A nanobody against a putative gamma-glutamylcyclotransferase

The surface this nanobody covers brings together a helical stretch bearing both charged and oily side chains, strands that display an arginine and a glutamate, and a loop containing proline and tyrosine. It belongs to a putative gamma-glutamylcyclotransferase from Acetobacteraceae. Every structure and binding outcome here is computed rather than measured.

Target sequence: MLLFLYGTLLDPRVLVRQSGEPALPRRLRPARLPGYARVALRGTPYPTLVARPGTVTEGALLRAGSAAYARLAAYEGADYRLVPVRVQTGRGPMRARAWMAPRWRTG

Starting nanobody: QLQLVETGGGLVKPGGSLRLSCVVSGFIVSDYFMAWVRQAPGKELEWVSDIIPSIGIKYYADSVKGRFTISTDNAKNTLYLQMSSLKPEDTAVYYCARPEEGKHHGIAYWGQGTQVTVSS

Residues are numbered sequentially along each chain, not by an antibody scheme. All substitutions are in the binder, and each mutant is compared with the parent sequence, the best design up to that point.

Is the Gly102→Asp mutant the better binder? Prediction: no, it is comparable, and the parent sequence stays. In CDR3, glycine only grazes target Tyr75, and aspartate only grazes target Tyr46. A few contacts shift elsewhere, but the new carboxylate appears to find no partner.

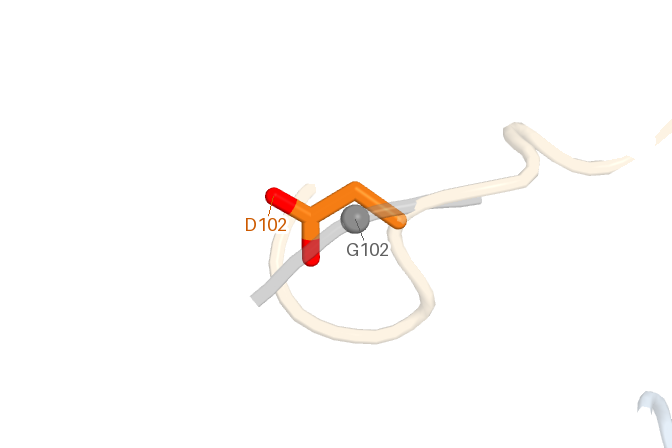
Gly102→Asp, with the old side chain gray and the new one orange; target residues are blue in close-ups, but none is near enough to draw here. Dashes in these pictures mark polar contacts in a single prediction; the description keeps to bonds found in a majority of the models.

Does Glu100→Tyr leave binding unchanged? Prediction: no, binding goes down. This CDR3 glutamate hydrogen-bonds through its backbone to target Tyr46. Tyrosine could in principle do the same, but the mutant cannot be placed reliably on the target, so the contacts leave the loss unexplained.

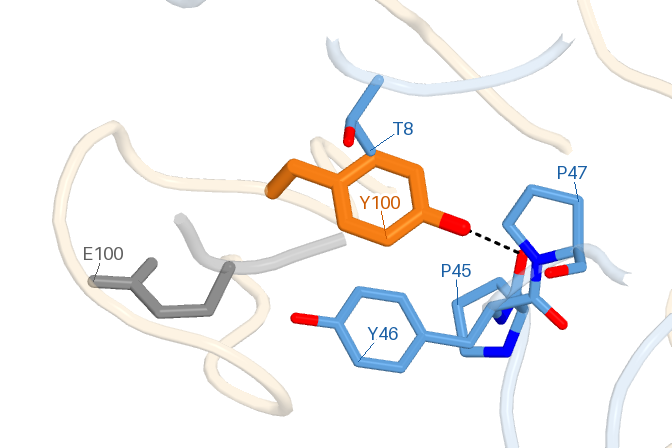
Glu100→Tyr beside target Thr8, Pro45, Tyr46 and Pro47.

Is Asp31→Trp a favorable change for binding? Prediction: no, it is unfavorable. Asp31 in CDR1 lies against target Arg13 and makes a backbone hydrogen bond to it. The mutant has no dependable binding geometry; a small acid probably suits that arginine better than a bulky indole.

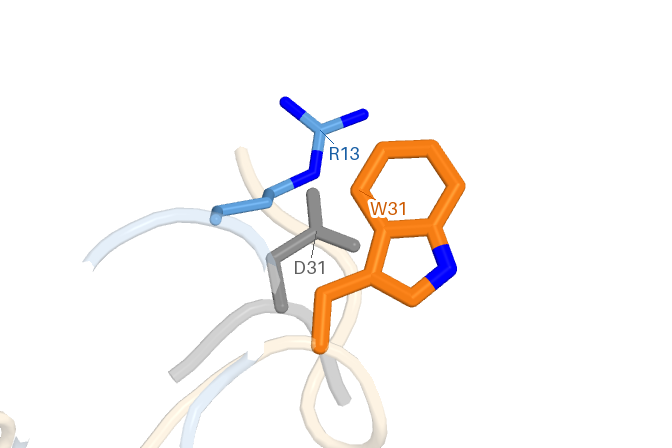
Asp31→Trp beside target Arg13.

If the binder carried Ile55→Asp, would it bind more strongly? Prediction: no, binding would weaken. Ile55 in CDR2 rests on target Leu10 and Pro12. The mutant's placement is uncertain, but pressing a charge against these nonpolar residues is likely costly.

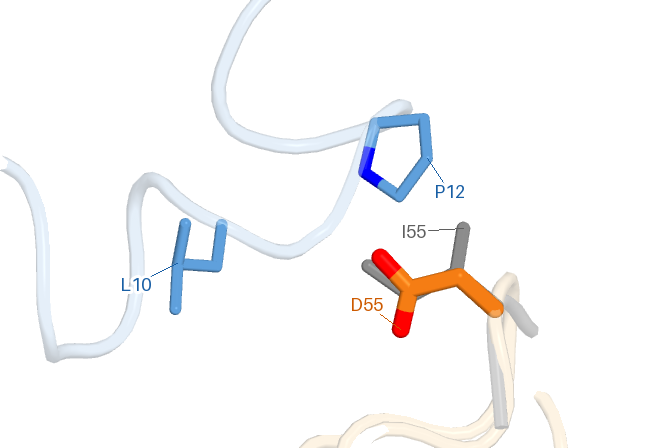
Ile55→Asp laid onto the earlier design's pose, with target Leu10 and Pro12.

What does Asp50→Leu do to affinity? Prediction: affinity decreases. Asp50 in CDR2 forms a salt bridge with target Arg38. Leucine is roughly similar in shape but uncharged, and no convincing complex emerges, which suggests that the charge pairing matters.

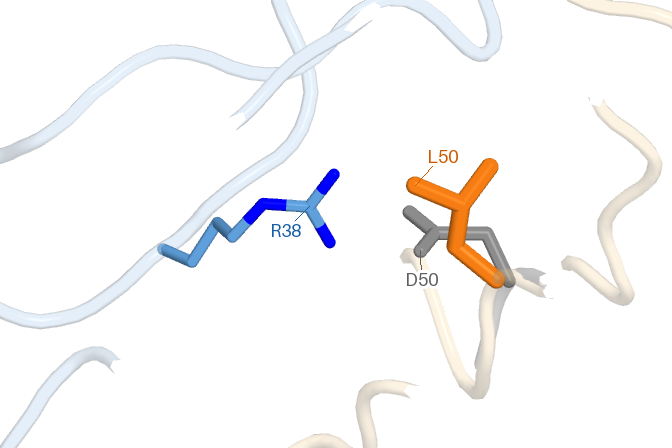
Asp50→Leu laid onto the earlier design's pose, with target Arg38.

What is the verdict on His104→Lys? Prediction: strongly beneficial, and this mutant becomes the parent sequence. The CDR3 histidine hardly reaches target Tyr46, whereas lysine lies along target Tyr75 and Tyr80 and forms a salt bridge with Glu76. Lysine seems to suit this patch twice over, offering a hydrocarbon stem to the rings and a positive tip to the acid. Elsewhere, binder Phe33 gains a backbone hydrogen bond to target Asp11.

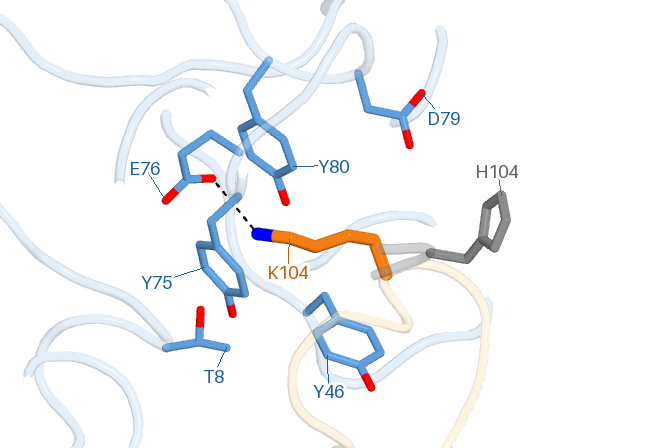
His104→Lys among target Tyr46, Tyr75, Glu76, Asp79 and Tyr80.

Is the Tyr32→Leu mutant the better binder? Prediction: yes, and it is carried forward. The CDR1 tyrosine leans on target Arg13, while leucine only brushes Asp11 and Arg13. Binder Arg98 gains a salt bridge with target Asp11, though it also sits near the like-charged Arg13, and binder Asp31 loses a salt bridge to that arginine. The benefit may be indirect, with a smaller side chain letting its neighbors rearrange.

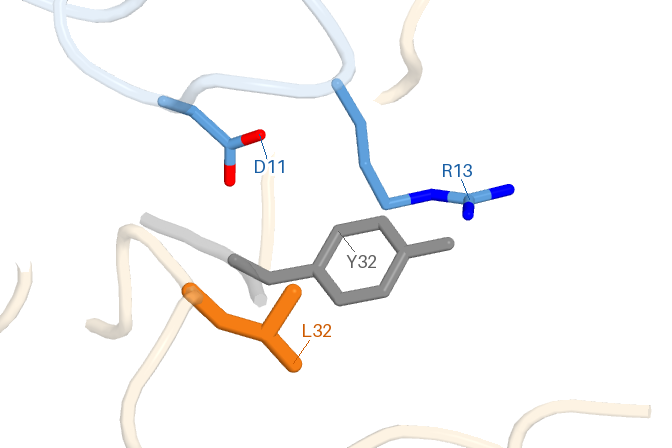
Tyr32→Leu beside target Asp11 and Arg13.

Does Ile55→Phe leave binding unchanged? Prediction: yes, essentially, so isoleucine stays. Contact with target Leu10 gives way to contact with target Leu28 and Ala60. Taken with the aspartate mutant, this suggests that hydrophobic character matters more here than exact shape.

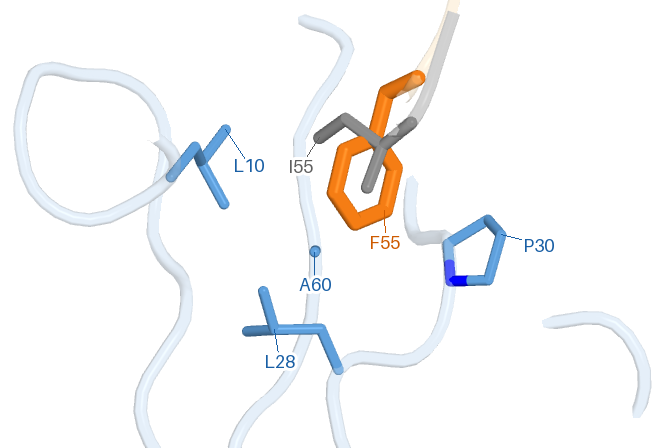
Ile55→Phe with target Leu10, Leu28, Pro30 and Ala60.

Would Ile107→Met count as a favorable change? Prediction: it is neutral, and is not kept. In the parent sequence this CDR3 isoleucine has no lasting hold on the target. Methionine meets target Pro45 and Tyr46 and makes a backbone hydrogen bond to the latter, a reminder that added contacts need not improve predicted binding.

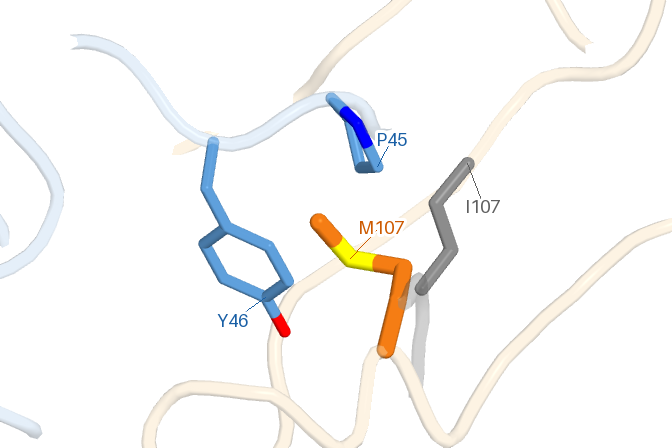
Ile107→Met beside target Pro45 and Tyr46.

If the binder carried Glu101→Thr, would binding get stronger? Prediction: no, it would stay about the same, and glutamate remains. Threonine gives up the packing and salt bridge with target Arg13, but keeps the contact with target Val14 and the backbone hydrogen bond to Gln18. That salt bridge apparently contributes little overall.

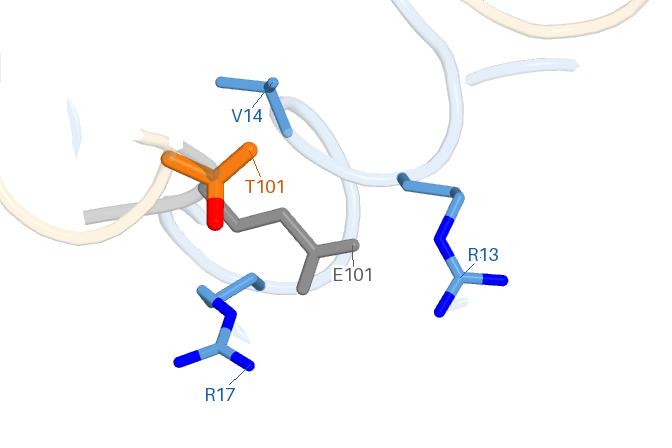
Glu101→Thr with target Arg13, Val14 and Arg17.

How does Ile57→Glu + Ile107→Ala affect affinity? Prediction: affinity falls sharply. Ile57 in CDR2 covers target Glu58 and Gly59, while binder Ile107 has no stable partner. The mutant yields no trustworthy complex. Repulsion between the new glutamate and target Glu58 is plausible, but neither substitution is tested alone.

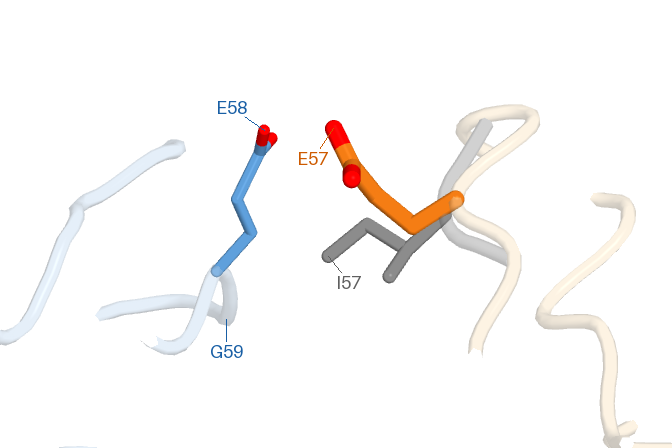
Ile57→Glu laid onto the earlier design's pose, with target Glu58 and Gly59.

What is the verdict on Phe33→Gln + Pro99→Phe? Prediction: beneficial, and both enter the parent sequence. In CDR1, glutamine keeps the packing and backbone hydrogen bond with target Asp11 but lets go of Gly7 and Thr8. In CDR3, where proline meets only target Thr8, phenylalanine also reaches Pro45 and Tyr46. Binder Leu32 now settles against target Pro12 and Arg13. An aromatic ring may be better placed at position 99 than at 33, though the credit belongs to the pair.

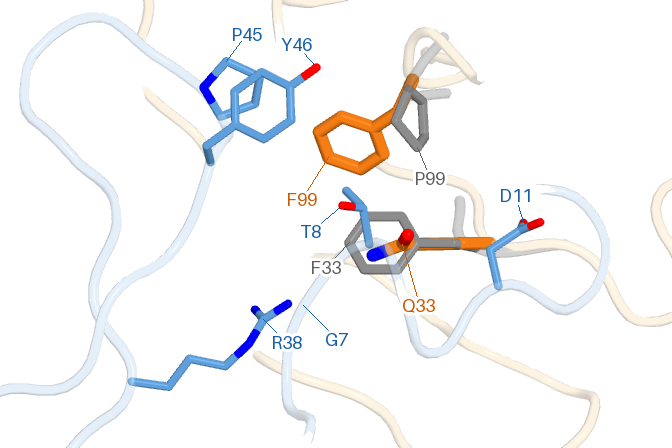
Phe33→Gln + Pro99→Phe with target Gly7, Thr8, Asp11, Arg38, Pro45 and Tyr46.

Is the Leu32→Trp mutant the better binder? Prediction: no, it is worse. Tryptophan keeps leucine's contact with target Arg13 but loses Pro12, and the salt bridge from binder Arg98 to target Asp11 disappears. That bridge is also absent with tyrosine at position 32, so a large ring here may interfere with it.

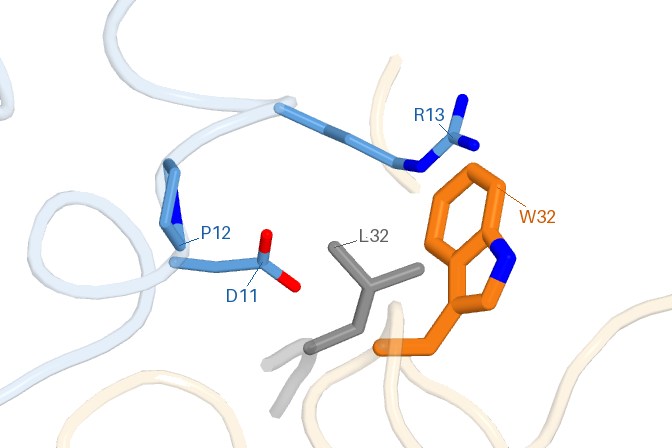
Leu32→Trp beside target Asp11, Pro12 and Arg13.

Does Tyr59→Arg leave binding unchanged? Prediction: no, binding drops steeply. Tyr59 in CDR2 lies against target Arg38 and Glu58 and hydrogen-bonds to the Glu58 backbone. Arginine preserves these contacts and adds a bond to the backbone of target Tyr6, but it brings a positive charge close to Arg38. Repulsion and the loss of the ring probably outweigh the added bond.

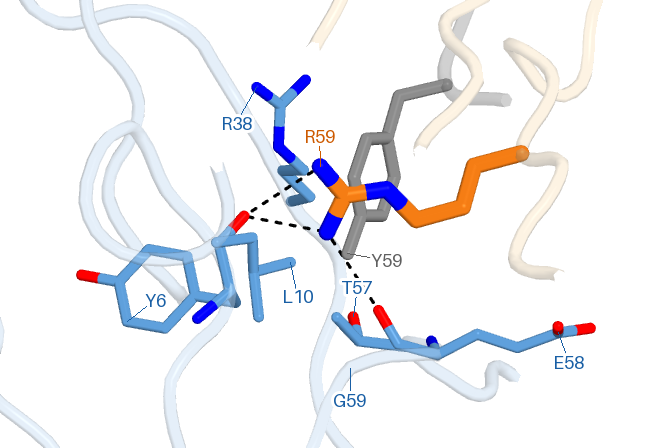
Tyr59→Arg with target residues including Tyr6, Arg38 and Glu58.

Is Leu32→Phe + Ile52→Tyr a favorable change? Prediction: no, it is highly unfavorable. Phenylalanine holds target Arg13 but loses Pro12, and binder Arg98 again loses its bridge to target Asp11. In CDR2, tyrosine retains isoleucine's contact with target Leu10 and adds hydrogen bonds to Arg38 and the Gly7 backbone. The pattern echoes the other aromatics at position 32, but either substitution could be responsible.

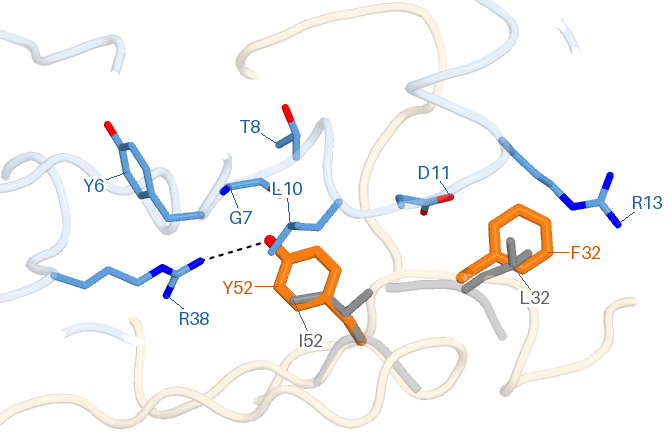
Leu32→Phe + Ile52→Tyr with target residues including Gly7, Leu10, Asp11, Arg13 and Arg38.

If the binder carried Tyr59→Leu, would it bind more strongly? Prediction: no, binding would weaken greatly. Leucine has no hydroxyl to offer the backbone of target Glu58 and no flat ring to lay against Arg38, and the mutant finds no well-defined position. Since an uncharged replacement also fares badly, tyrosine's own features seem to matter.

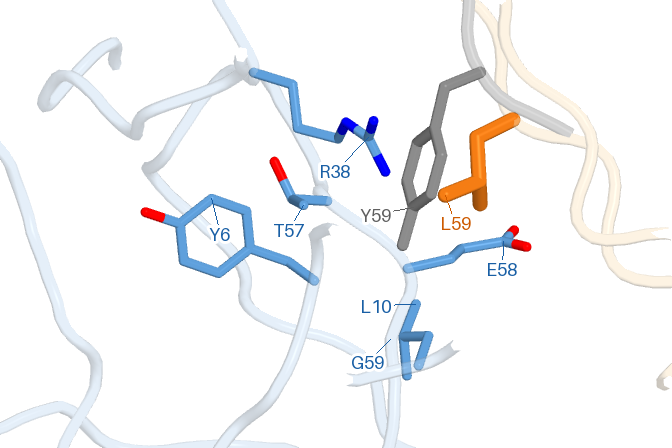
Tyr59→Leu laid onto the earlier design's pose, with target residues including Leu10, Arg38 and Glu58.

What effect does Arg98→Tyr have on affinity? Prediction: affinity decreases by a wide margin. Tyrosine removes the like-charge pairing with target Arg13, which it only skims, but also sacrifices the salt bridge to Asp11. Binder Leu32 loses its contacts with target Pro12 and Arg13 as well. The CDR3 arginine's bridge appears to be worth the nearby repulsion.

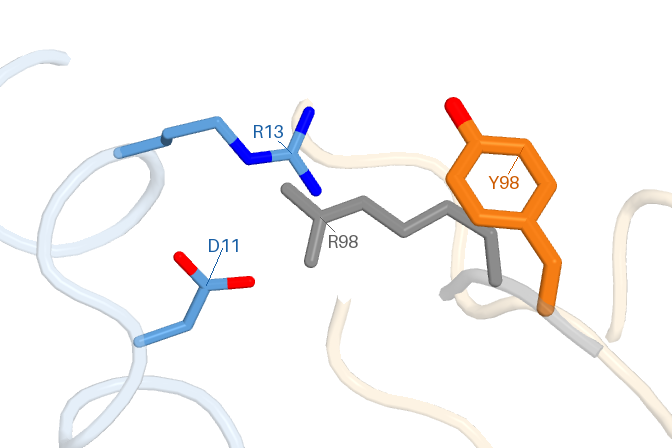
Arg98→Tyr beside target Asp11 and Arg13.

The best design of the series carries Tyr32→Leu + Phe33→Gln + Pro99→Phe + His104→Lys. It is predicted to bind far better than the starting nanobody, and its interface is modelled with confidence.

Final sequence: QLQLVETGGGLVKPGGSLRLSCVVSGFIVSDLQMAWVRQAPGKELEWVSDIIPSIGIKYYADSVKGRFTISTDNAKNTLYLQMSSLKPEDTAVYYCARFEEGKKHGIAYWGQGTQVTVSS

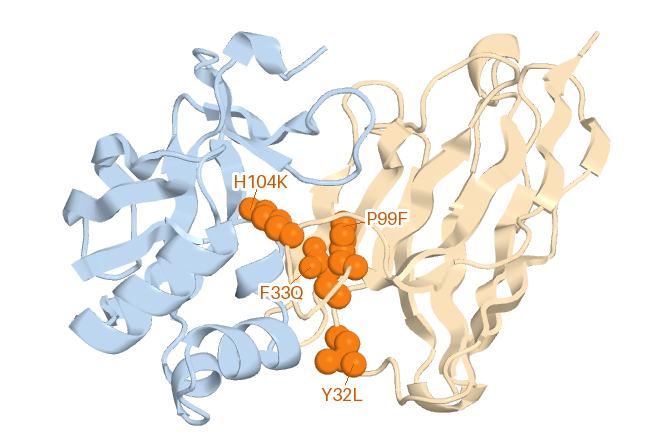
The whole final complex, with the target pale blue, the binder pale orange and the side chains that differ from the start shown as orange spheres.

What does this target want from a binder? The predictions favor well-placed complementary charges: binder Asp50 for target Arg38, binder Arg98 for target Asp11, and binder Lys104 for target Glu76 and the tyrosines around it. They favor tyrosine at binder position 59, against target Arg38 and Glu58, and phenylalanine at 99, against target Pro45 and Tyr46, when paired with glutamine at binder position 33. Leucine is the preferred residue among those tried at 32, position 55 does best with a hydrophobic side chain, and keeping Asp31, Ile57 and Glu100 is the safer course.

Binder positions 101, 102 and 107 tolerate the single substitutions tried. The predictions argue against aromatic bulk at 31, 32 or 100, an acid facing target Leu10 and Pro12, replacing binder Tyr59, and giving up the salt bridges made from positions 50 and 98.